# Antibody Fv against a Thermococcus PIN domain-containing protein

Target, PIN domain-containing protein from Thermococcus: MRENTLLVVNTNVLFSFFGKSTTTRELIFLLSGRLISPKFAIEELYEHKNVIMKKARITPEDFESLISTLREHVMFVEEEFYAEFIPLALEITPDKDDVDFVALSLKINAPLWSNDKRLKEVDEIQVLTTKELLKILGIG

Starting antibody, heavy chain then light chain: VH: EVHLVESGGALVKPGGSLKLSCAASGFTISNSYKSWVRQTPDKRLEWVATIESLLKFIYYPDSVKGQFTISRDNAKNTLYLQMSSLKSEDTAMYYCSIVDSNNPDYWGQGTSVTVSS VL: DVLMTQTPLSLPVSLGDQASISCKSSQSLVLSDDYSNLEWYLQKPGQSPKLLVYKVSNRYSGVPDRFSGSGSGTDFTLKISRVEAEDLGTYYCFQNLFNPYAFGGGTKLEIK

The two are predicted to dock like this:
């Protein structure tokens, strides 16, 4: 049986991809092919495009290039893929903005990569911070 | 030469417990993808537990969650399956399956578990 | 749970025939733009299962080129171009995208 372990990535982790030489960017490259997120997360990145470009000091062309690169390393899935778990995720998730990520984690039984420690209160899923992930991989 | 040898299969009464072993030789299991798969008498294959190679997370189907526990001892190069509260539905041949990027997809010969009054 | 339905349940052949085995899933196994996580196994009589094909179409090391996998979405096929005696046994498809990970019910390839 060949490995197919996936890791769900939330939007705040994806924001860090746009920063230069970040630990998050290095991990996304290292974990390429194992990362999955709701397509909603791409929409959130575009909604915050101007803030991201200002903080990262990048052009609109650079932003689009980084989005294209991100799509090569992270699988983005439609809501229909995890929709049946949205009602349960609504019941158990502290912040409604995280519901799609929790629902996806439940659907595929995959850990959620997030630095929001409130999500660790959701007993139904496994939540990893960036620091925990580095420790597991023997990097940090 | 590389192989996996399962052991610990037995006849047990319903409600009993059993611990299966899968001893690996010729390669190191510490960074491998490790699974248990069972084959019921009707020849159906059923996945029952996994320890993944990279993140070391452990997965079970709901049907055995809370009943079975997968573990390993890297120093003994051995994979384990602890089974409790056994039912007749758990009667099967139990195989271990181990793979990583540097090694072939290995399966043992299986060990037989029978749960009967 | 995702159902993995194999047809036929039994496939009688003569040596040298082409064989084709179907595996259908009750849900699409496509994630976003690619699907990669359907496997095929052969269990010969008296043996444990052995991997033949991974990620739909990739032959595992040492598997003869007469085996080919194809498919997408919910429909997958394993073809054997010229059946040999060592190919006899039971074939299983397997998905490990959705919990619980699941095998098909098996297809027995046997001599007429």
């Amino acid at each position: 049986m060949r490995e197919n372990t996936l890791l769900v990535v939330n939007t705040n982790v994806l924001f860090s991809f746009f920063g230069k030489s970040t630990t998050t960017r290095e991990l996304i490259f290292l974990l390429s092919g194992r990362l999955i997120s709701p397509k909603f997360a791409i929409e959130e990145l575009y909604e915050h495009k101007n803030v991201i470009m200002k903080k990262a000091r990048i052009t609109p062309e650079d932003f689009e290039s980084l989005i294209s690169t991100l799509r090569e390393h992270v699988m983005f899935v439609e809501e229909e893929f995890y929709a049946e778990f949205i009602p349960l995720a609504l019941e158990i998730t502290p912040d409604k903005d995280d519901v799609d990520f929790v629902a996806l984690s439940l659907k595929i039984n995959a850990p959620l990569w997030s630095n929001d420690k409130r999500l660790k209160e959701v007993d139904e899923i496994q939540v990893l911070t960036t620091k925990e992930l580095l420790k597991i991989l023997g990097i940090g | 030469e590389v192989h996996l040898v399962e052991s610990g299969g037995a006849l047990v009464k319903p409600g009993g417990s059993l611990k299966l072993s899968c001893a690996a030789s010729g390669f190191t299991i510490s960074n491998s993808y490790k699974s248990w798969v069972r084959q019921t008498p009707d020849k159906r294959l059923e996945w029952v537990a996994t320890i993944e190679s990279l993140l070391k997370f452990i997965y079970y189907p709901d049907s055995v969650k809370g009943q079975f526990t997968i573990s390993r001892d890297n120093a003994k190069n051995t994979l384990y399956l602890q089974m409790s509260s056994l039912k007749s539905e758990d009667t099967a041949m139990y195989y271990c399956s181990i793979v990583d990027s540097n090694n072939p997809d290995y399966w043992g010969q299986g060990t037989s578990v029978t749960v009967s009054s | 749970d995702v159902l993995m339905t194999q047809t036929p349940l039994s496939l009688p052949v003569s040596l040298g025939d082409q064989a084709s085995i179907s595996c259908k899933s009750s849900q699409s196994l496509v994630l976003s733009d690619d699907y990669s996580n359907l496997e095929w196994y052969l269990q010969k009589p008296g043996q444990s299962p052995k991997l033949l094909v991974y990620k739909v179409s990739n032959r595992y090391s040492g598997v003869p080129d007469r085996f080919s996998g194809s498919g997408s979405g919910t429909d997958f096929t394993l073809k054997i171009s010229r059946v040999e005696a060592e190919d006899l046994g039971t074939y299983y498809c397997f998905q490990n995208l959705f919990n619980p990970y699941a095998f098909g019910g098996g297809t027995k390839l046997e001599i007429k």

Every structure, contact and binding result on this page is a computed estimate, and only experiment could confirm it. Residues are numbered sequentially along each chain; H: and L: mark the antibody's heavy and light chains.

## CDR-L1 and the heavy-chain centre

The first variant has aspartate in place of L:Ser32. This serine sits in CDR-L1 and makes no steady contact with the target, but its neighbour L:Leu31 packs against target Ile36, Met75, Val77 and Phe81, a largely nonpolar patch. Next to the running best, which here is the starting antibody, the aspartate variant is predicted to bind the target worse, so serine stays. The model does not place Asp32 reliably, so there are no new contacts to read. A larger, more polar side chain probably sits poorly beside such a nonpolar surface.

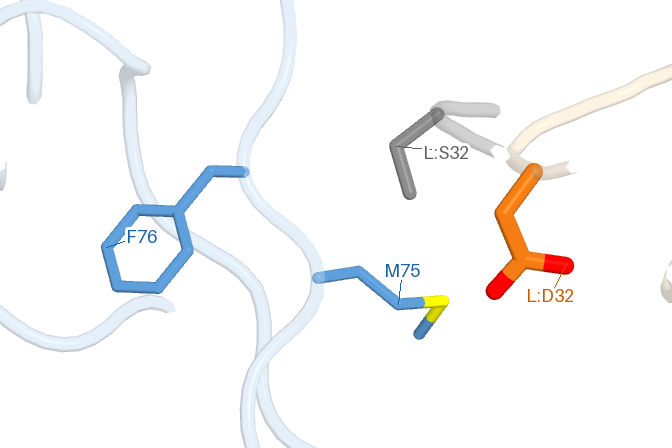
Aspartate in place of L:Ser32, near target Met75 and Phe76, with the old side chain in gray, the new one in orange and the target's residues in blue. The close-ups each come from a single predicted structure, whose polar contacts are dashed; only those that persist from model to model count as bonds in the text.

The next variant makes three heavy-chain replacements together: isoleucine in place of H:Ser35 in CDR-H1, and histidine in place of H:Glu52 and asparagine in place of H:Tyr59, both in CDR-H2. In the running best, H:Ser35 packs on target Met1. H:Glu52 hydrogen-bonds to and packs on target Thr5, although it also lies near the like charge of target Glu3. H:Tyr59 packs on target Thr5 and Asn109. Triple variant vs. the running best, in predicted binding: a large advantage to the running best, which is kept. None of the new side chains has a dependable modelled position. Losing the tyrosine ring and the glutamate's hydrogen bond may both hurt, but the three effects cannot be separated.

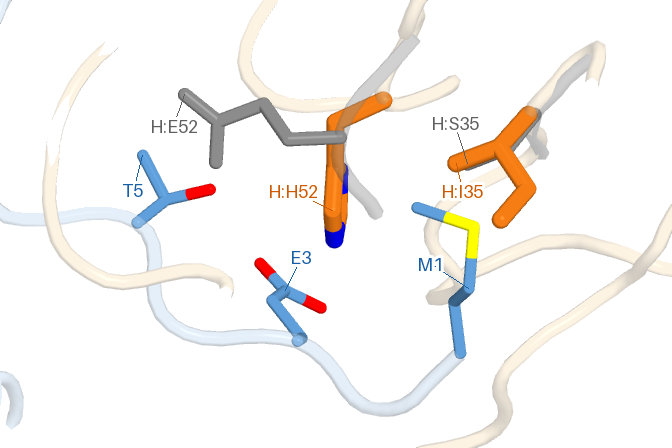
Isoleucine in place of H:Ser35 and histidine in place of H:Glu52, laid onto the earlier design's pose, with target Met1, Glu3 and Thr5.

Back in CDR-L1, a variant has arginine in place of L:Asn37, which hydrogen-bonds to and packs on target Asn4. Against the target, the arginine variant is expected to perform on par with the running best, and asparagine is retained. Arg37 keeps both contacts with Asn4 and adds a hydrogen bond to the backbone of target Glu3. Since both side chains are polar and can satisfy Asn4, the extra bond seems to bring little net benefit.

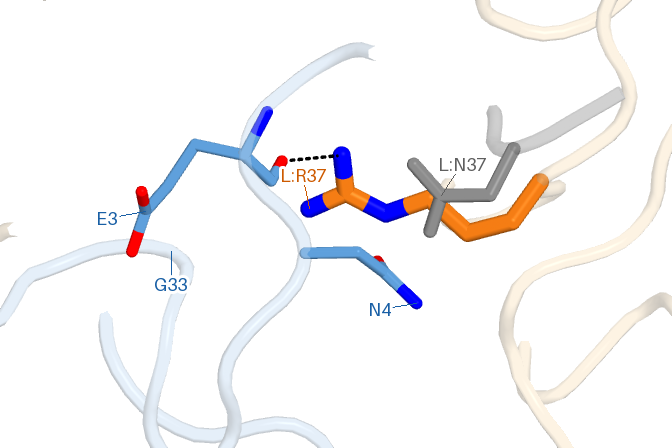
Arginine in place of L:Asn37, with target Glu3, Asn4 and Gly33.

## CDR-H2 at the edge of the interface

This variant combines isoleucine in place of H:Leu54, asparagine in place of H:Phe57 and, in CDR-L3, glutamine in place of L:Asn96. H:Leu54 packs on target Arg34 and Leu137, and H:Phe57 on Pro111, Gln126 and Leu128. L:Asn96 hydrogen-bonds to the backbone of target Arg2, while its own backbone bonds to Asn4, on which it also packs. With these three replacements applied, binding to the target is presumably enhanced, and the variant becomes the running best.

Ile54 now packs on target Glu3, Thr5 and Arg34, Asn57 hydrogen-bonds to Gln126, and Gln96 keeps its predecessor's contacts. Elsewhere, H:Tyr33 gains a hydrogen bond to Asn4 and H:Leu55 packs on Thr5, while H:Ser97 loses its bond to the backbone of Met1 and L:Asn37 its contacts with Asn4. A polar group facing Gln126 may suit the site better than an aromatic ring, but the gain belongs to the set, not to any one member.

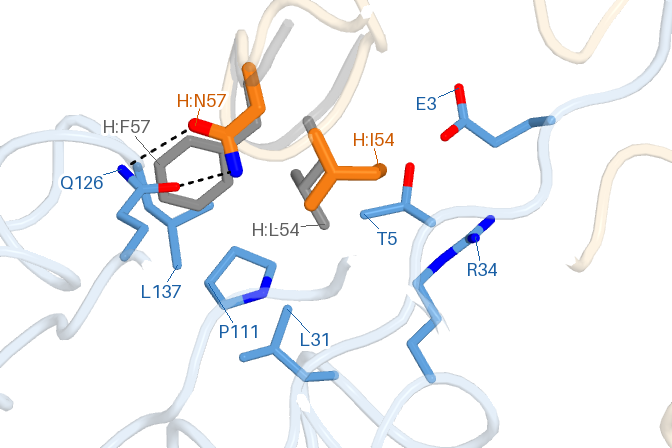
Isoleucine in place of H:Leu54 and asparagine in place of H:Phe57, with target Glu3, Thr5, Leu31, Arg34, Pro111, Gln126 and Leu137.

Position 57 is then changed alone, with glutamine in place of H:Asn57, whose contact is the hydrogen bond to target Gln126. Next to the running best, the glutamine variant is predicted to bind the target better, and it takes over as the running best. Gln57 packs on target Gln126 and Leu128 in place of the hydrogen bond. H:Leu55 also reaches Leu7, and the backbone of H:Asn103 bonds to Arg2. The likely advantage is length: glutamine stays polar yet offers more side chain to pack.

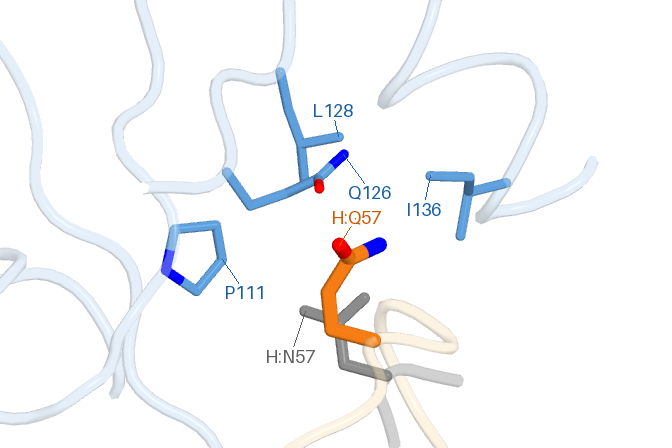
Glutamine in place of H:Asn57, with target Pro111, Gln126, Leu128 and Ile136.

## Around the target's N-terminus

In CDR-H1, a variant has phenylalanine in place of H:Tyr33, which packs on target Glu3 in the running best. Phenylalanine variant vs. the running best, in modelled binding: a tie, so tyrosine stays. Phe33 packs on Glu3 as before, though the backbone bond from H:Asn103 to Arg2 disappears. The aromatic ring, common to both, probably matters more here than the hydroxyl.

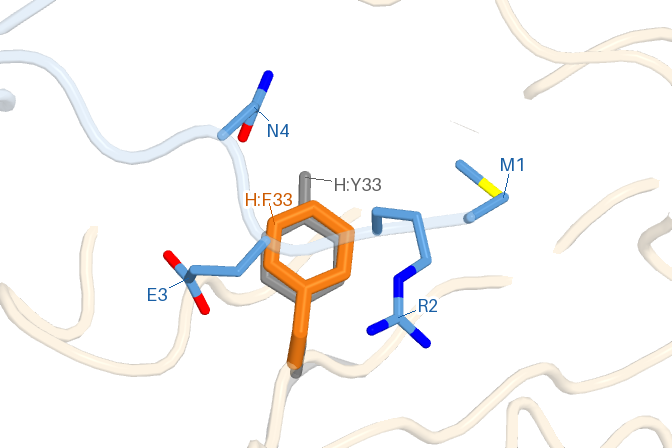
Phenylalanine in place of H:Tyr33, with target Met1, Arg2, Glu3 and Asn4.

On the light chain, the next variant pairs serine in place of L:Asn37 with asparagine in place of L:Gln96. In the running best, L:Asn37 only grazes target Asn4, while L:Gln96 hydrogen-bonds to the backbone of Arg2 and packs on Asn4. Against the target, the paired variant is predicted to perform about as well as the running best, and it is not carried forward. Ser37 and Asn96 each hydrogen-bond to Asn4, and Asn96 keeps the other contacts of Gln96. However, H:Asn103 loses its backbone bond to Arg2 and L:Tyr41 its packing on Met1. Gains and losses may simply offset each other.

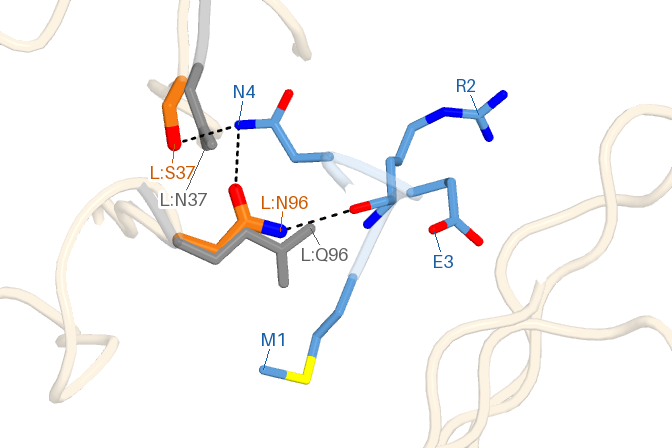
Serine in place of L:Asn37 and asparagine in place of L:Gln96, with target Met1, Arg2, Glu3 and Asn4.

Further along CDR-L3, phenylalanine stands in place of L:Leu97, which makes only light contact with target Leu6 and Ile108. With this replacement applied, binding to the target is presumably reduced, and leucine is kept. Phe97 actually packs on more of the surface, meeting Leu6, Phe81 and Ile108, so the contacts do not explain the result. Crowding by the larger ring is one possibility.

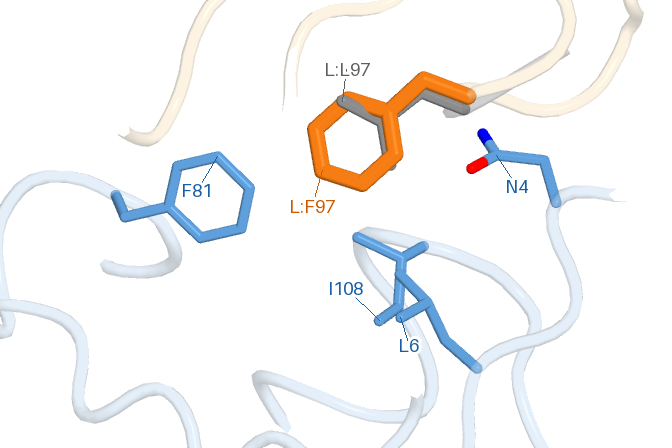
Phenylalanine in place of L:Leu97, with target Asn4, Leu6, Phe81 and Ile108.

A separate variant has asparagine in place of L:Gln96 alone, leaving L:Asn37 untouched. The glutamine bonds to the backbone of target Arg2 and packs on Asn4. Next to the running best, the asparagine variant is expected to bind the target better, and it becomes the running best. Asn96 keeps those contacts and its backbone bonds to Asn4. H:Tyr33 now packs on Asn4 and L:Tyr101 hydrogen-bonds to it, although L:Tyr41 stops packing on Met1. The shorter amide probably lets the loop fit more closely around Asn4.

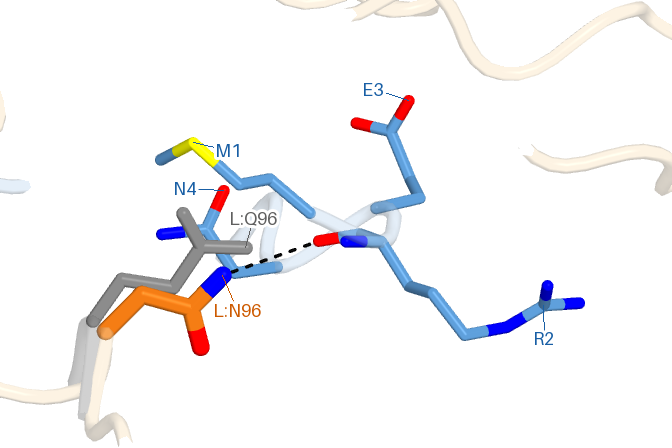
Asparagine in place of L:Gln96, with target Met1, Arg2, Glu3 and Asn4.

L:Ser32, which now packs on target Met75, is replaced again, this time with asparagine in place of Ser32. Asparagine variant vs. the running best, in computed binding: advantage to the running best, and serine remains. Asn32 still packs on Met75, so the contacts alone do not account for the drop. Asparagine carries no charge, but like aspartate it is larger and more polar than serine, which may be the common problem beside this nonpolar patch.

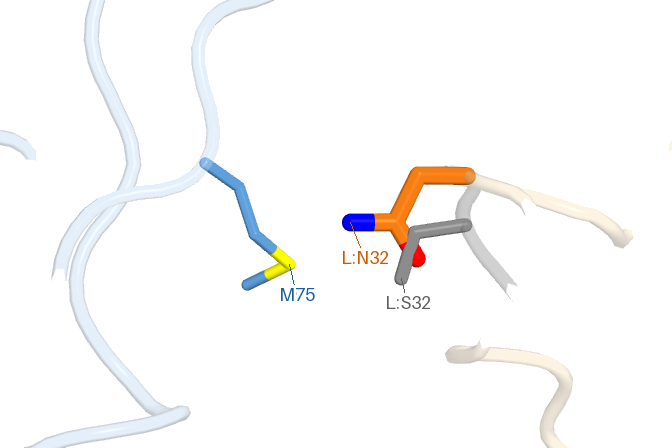
Asparagine in place of L:Ser32, with target Met75.

Another variant combines methionine in place of H:Tyr33, tryptophan in place of L:Gln27 and histidine in place of L:Asn96. H:Tyr33 packs on target Met1, Arg2, Glu3 and Asn4 and hydrogen-bonds to Asn4. L:Gln27 hydrogen-bonds to Lys107, and L:Asn96 holds Arg2 and Asn4 as before. Against the target, this variant is predicted to perform worse than the running best, which stands.

Met33 packs only on Glu3 and Asn4, Trp27 packs on Glu84 and Lys107, and His96 keeps the contacts of Asn96 while adding packing on Arg2 and a hydrogen bond to Asn4. H:Val37 no longer packs on Met1, and H:Ser53 loses its hydrogen bonds to Glu3. Losing the aromatic ring at position 33 is a plausible cause, but the other replacements could contribute.

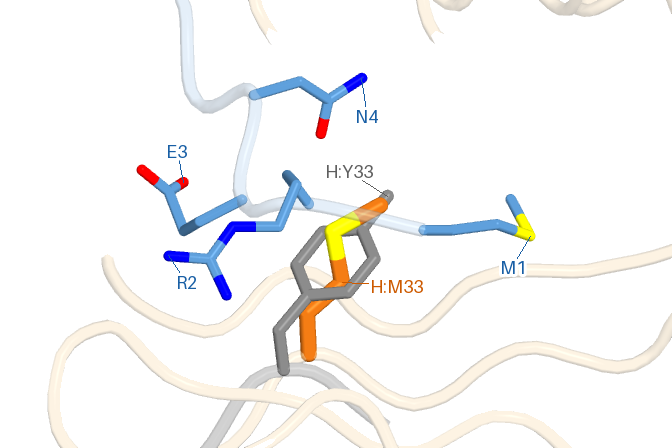
Methionine in place of H:Tyr33, with target Met1, Arg2, Glu3 and Asn4.

## The CDR-L3 tip and the Arg34 side

In CDR-L3, leucine in place of L:Phe94 is combined with isoleucine in place of L:Leu97. L:Phe94 packs on target Met1, and L:Leu97 lightly touches Leu6 and Ile108. With both replacements applied, binding to the target is presumably much reduced, and neither is adopted. Leu94 still packs on Met1, and Ile97 makes slight contact with Asn4 and Ile108. Yet H:Ser35 and H:Val37 lose their packing on Met1, and H:Ile54 its packing on Glu3. The smaller, non-aromatic side chain at position 94 may hold Met1 less firmly, though the pair leaves this unproven.

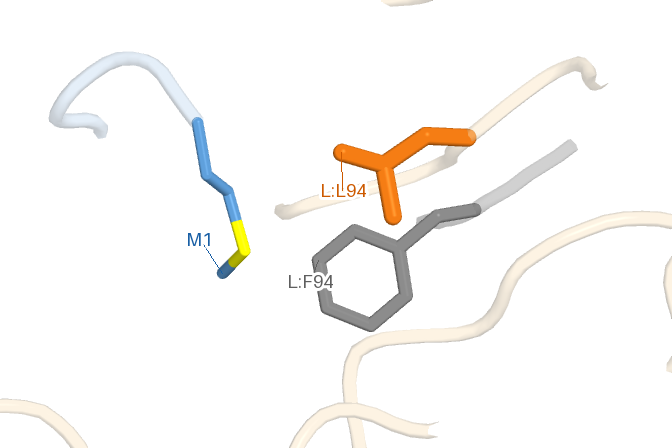
Leucine in place of L:Phe94, with target Met1.

The neighbouring positions change together in a variant with leucine in place of L:Phe98 and glutamine in place of L:Asn99. L:Phe98 packs on target Phe81 and Lys107, and L:Asn99 packs on Asn109. Next to the running best, this variant is predicted to bind the target better, and it becomes the running best. Leu98 packs on Lys107 alone, while Gln99 both packs on and hydrogen-bonds to Asn109. H:Ser97 regains its bond to the backbone of Met1, and L:Leu31 packs on Leu6 and Val77, while L:Tyr35 loses a bond to the backbone of Asn4. The longer amide at position 99 probably helps by reaching Asn109, but leucine's share is unknown.

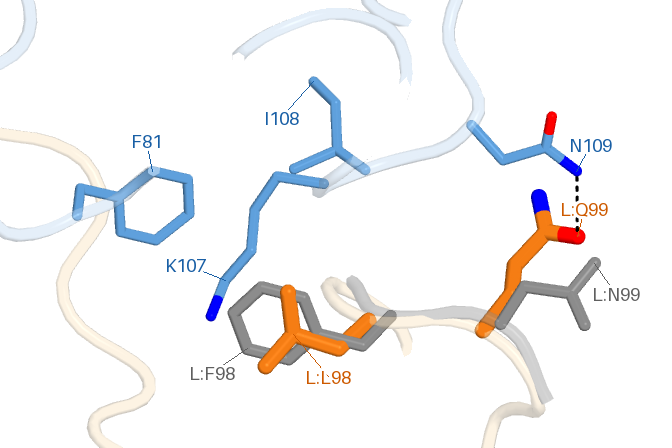
Leucine in place of L:Phe98 and glutamine in place of L:Asn99, with target Phe81, Lys107, Ile108 and Asn109.

In CDR-H2, a variant has glutamate in place of H:Ile54, which packs on target Glu3, Thr5 and Arg34. Glutamate variant vs. the running best, in predicted binding: advantage to the running best, so isoleucine stays. Glu54 forms a salt bridge with Arg34 but also brings its negative charge close to Glu3. H:Lys56 gains packing on Ile136, whereas H:Tyr33 loses its packing on Met1, Arg2 and Asn4. Repulsion from Glu3 likely outweighs the attraction to Arg34.

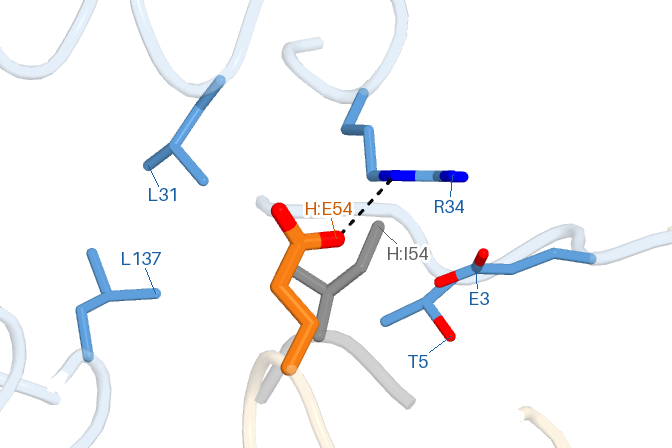
Glutamate in place of H:Ile54, with target Glu3, Thr5, Leu31, Arg34 and Leu137.

## The resulting antibody

The overall best is the variant with Leu98 and Gln99 in the light chain, which also carries Ile54 and Gln57 in the heavy chain; L:Asn96 is back to its starting identity. It is predicted to bind far better than the starting antibody.

Final antibody, heavy chain then light chain: VH: EVHLVESGGALVKPGGSLKLSCAASGFTISNSYKSWVRQTPDKRLEWVATIESILKQIYYPDSVKGQFTISRDNAKNTLYLQMSSLKSEDTAMYYCSIVDSNNPDYWGQGTSVTVSS VL: DVLMTQTPLSLPVSLGDQASISCKSSQSLVLSDDYSNLEWYLQKPGQSPKLLVYKVSNRYSGVPDRFSGSGSGTDFTLKISRVEAEDLGTYYCFQNLLQPYAFGGGTKLEIK

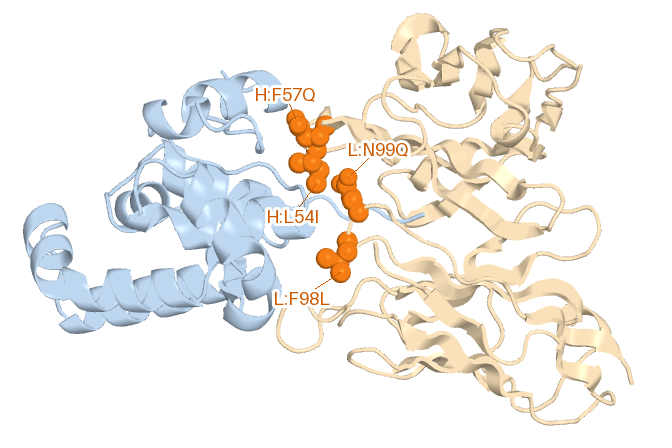
The whole final complex, with the target in pale blue, the antibody in pale orange and the side chains that differ from the start as orange spheres.

## What this target wants from a binder

The predictions favor a binder that wraps the target's N-terminal residues, Met1 to Thr5, with both chains. Position H:33 appears to want an aromatic ring, with or without a hydroxyl, and L:94 probably does too, though that evidence comes from a paired change. L:96 favors asparagine over glutamine, with its side chain on the backbone of Arg2 and its own backbone on Asn4. L:37 tolerates different polar side chains.

Towards the edges, H:57 favors a polar side chain long enough to pack around Gln126, and glutamine does better there than asparagine. H:54 favors a nonpolar side chain over an acid, because Glu3 is close by. Glutamine at L:99 looks well matched to Asn109, but it was only tested together with leucine at L:98.

The predictions advise against enlarging L:Ser32 with polar groups beside Met75, and against a bulky ring at L:97. Replacing H:Ser35, H:Glu52 and H:Tyr59 all at once also looks costly, though which of them matters most remains open.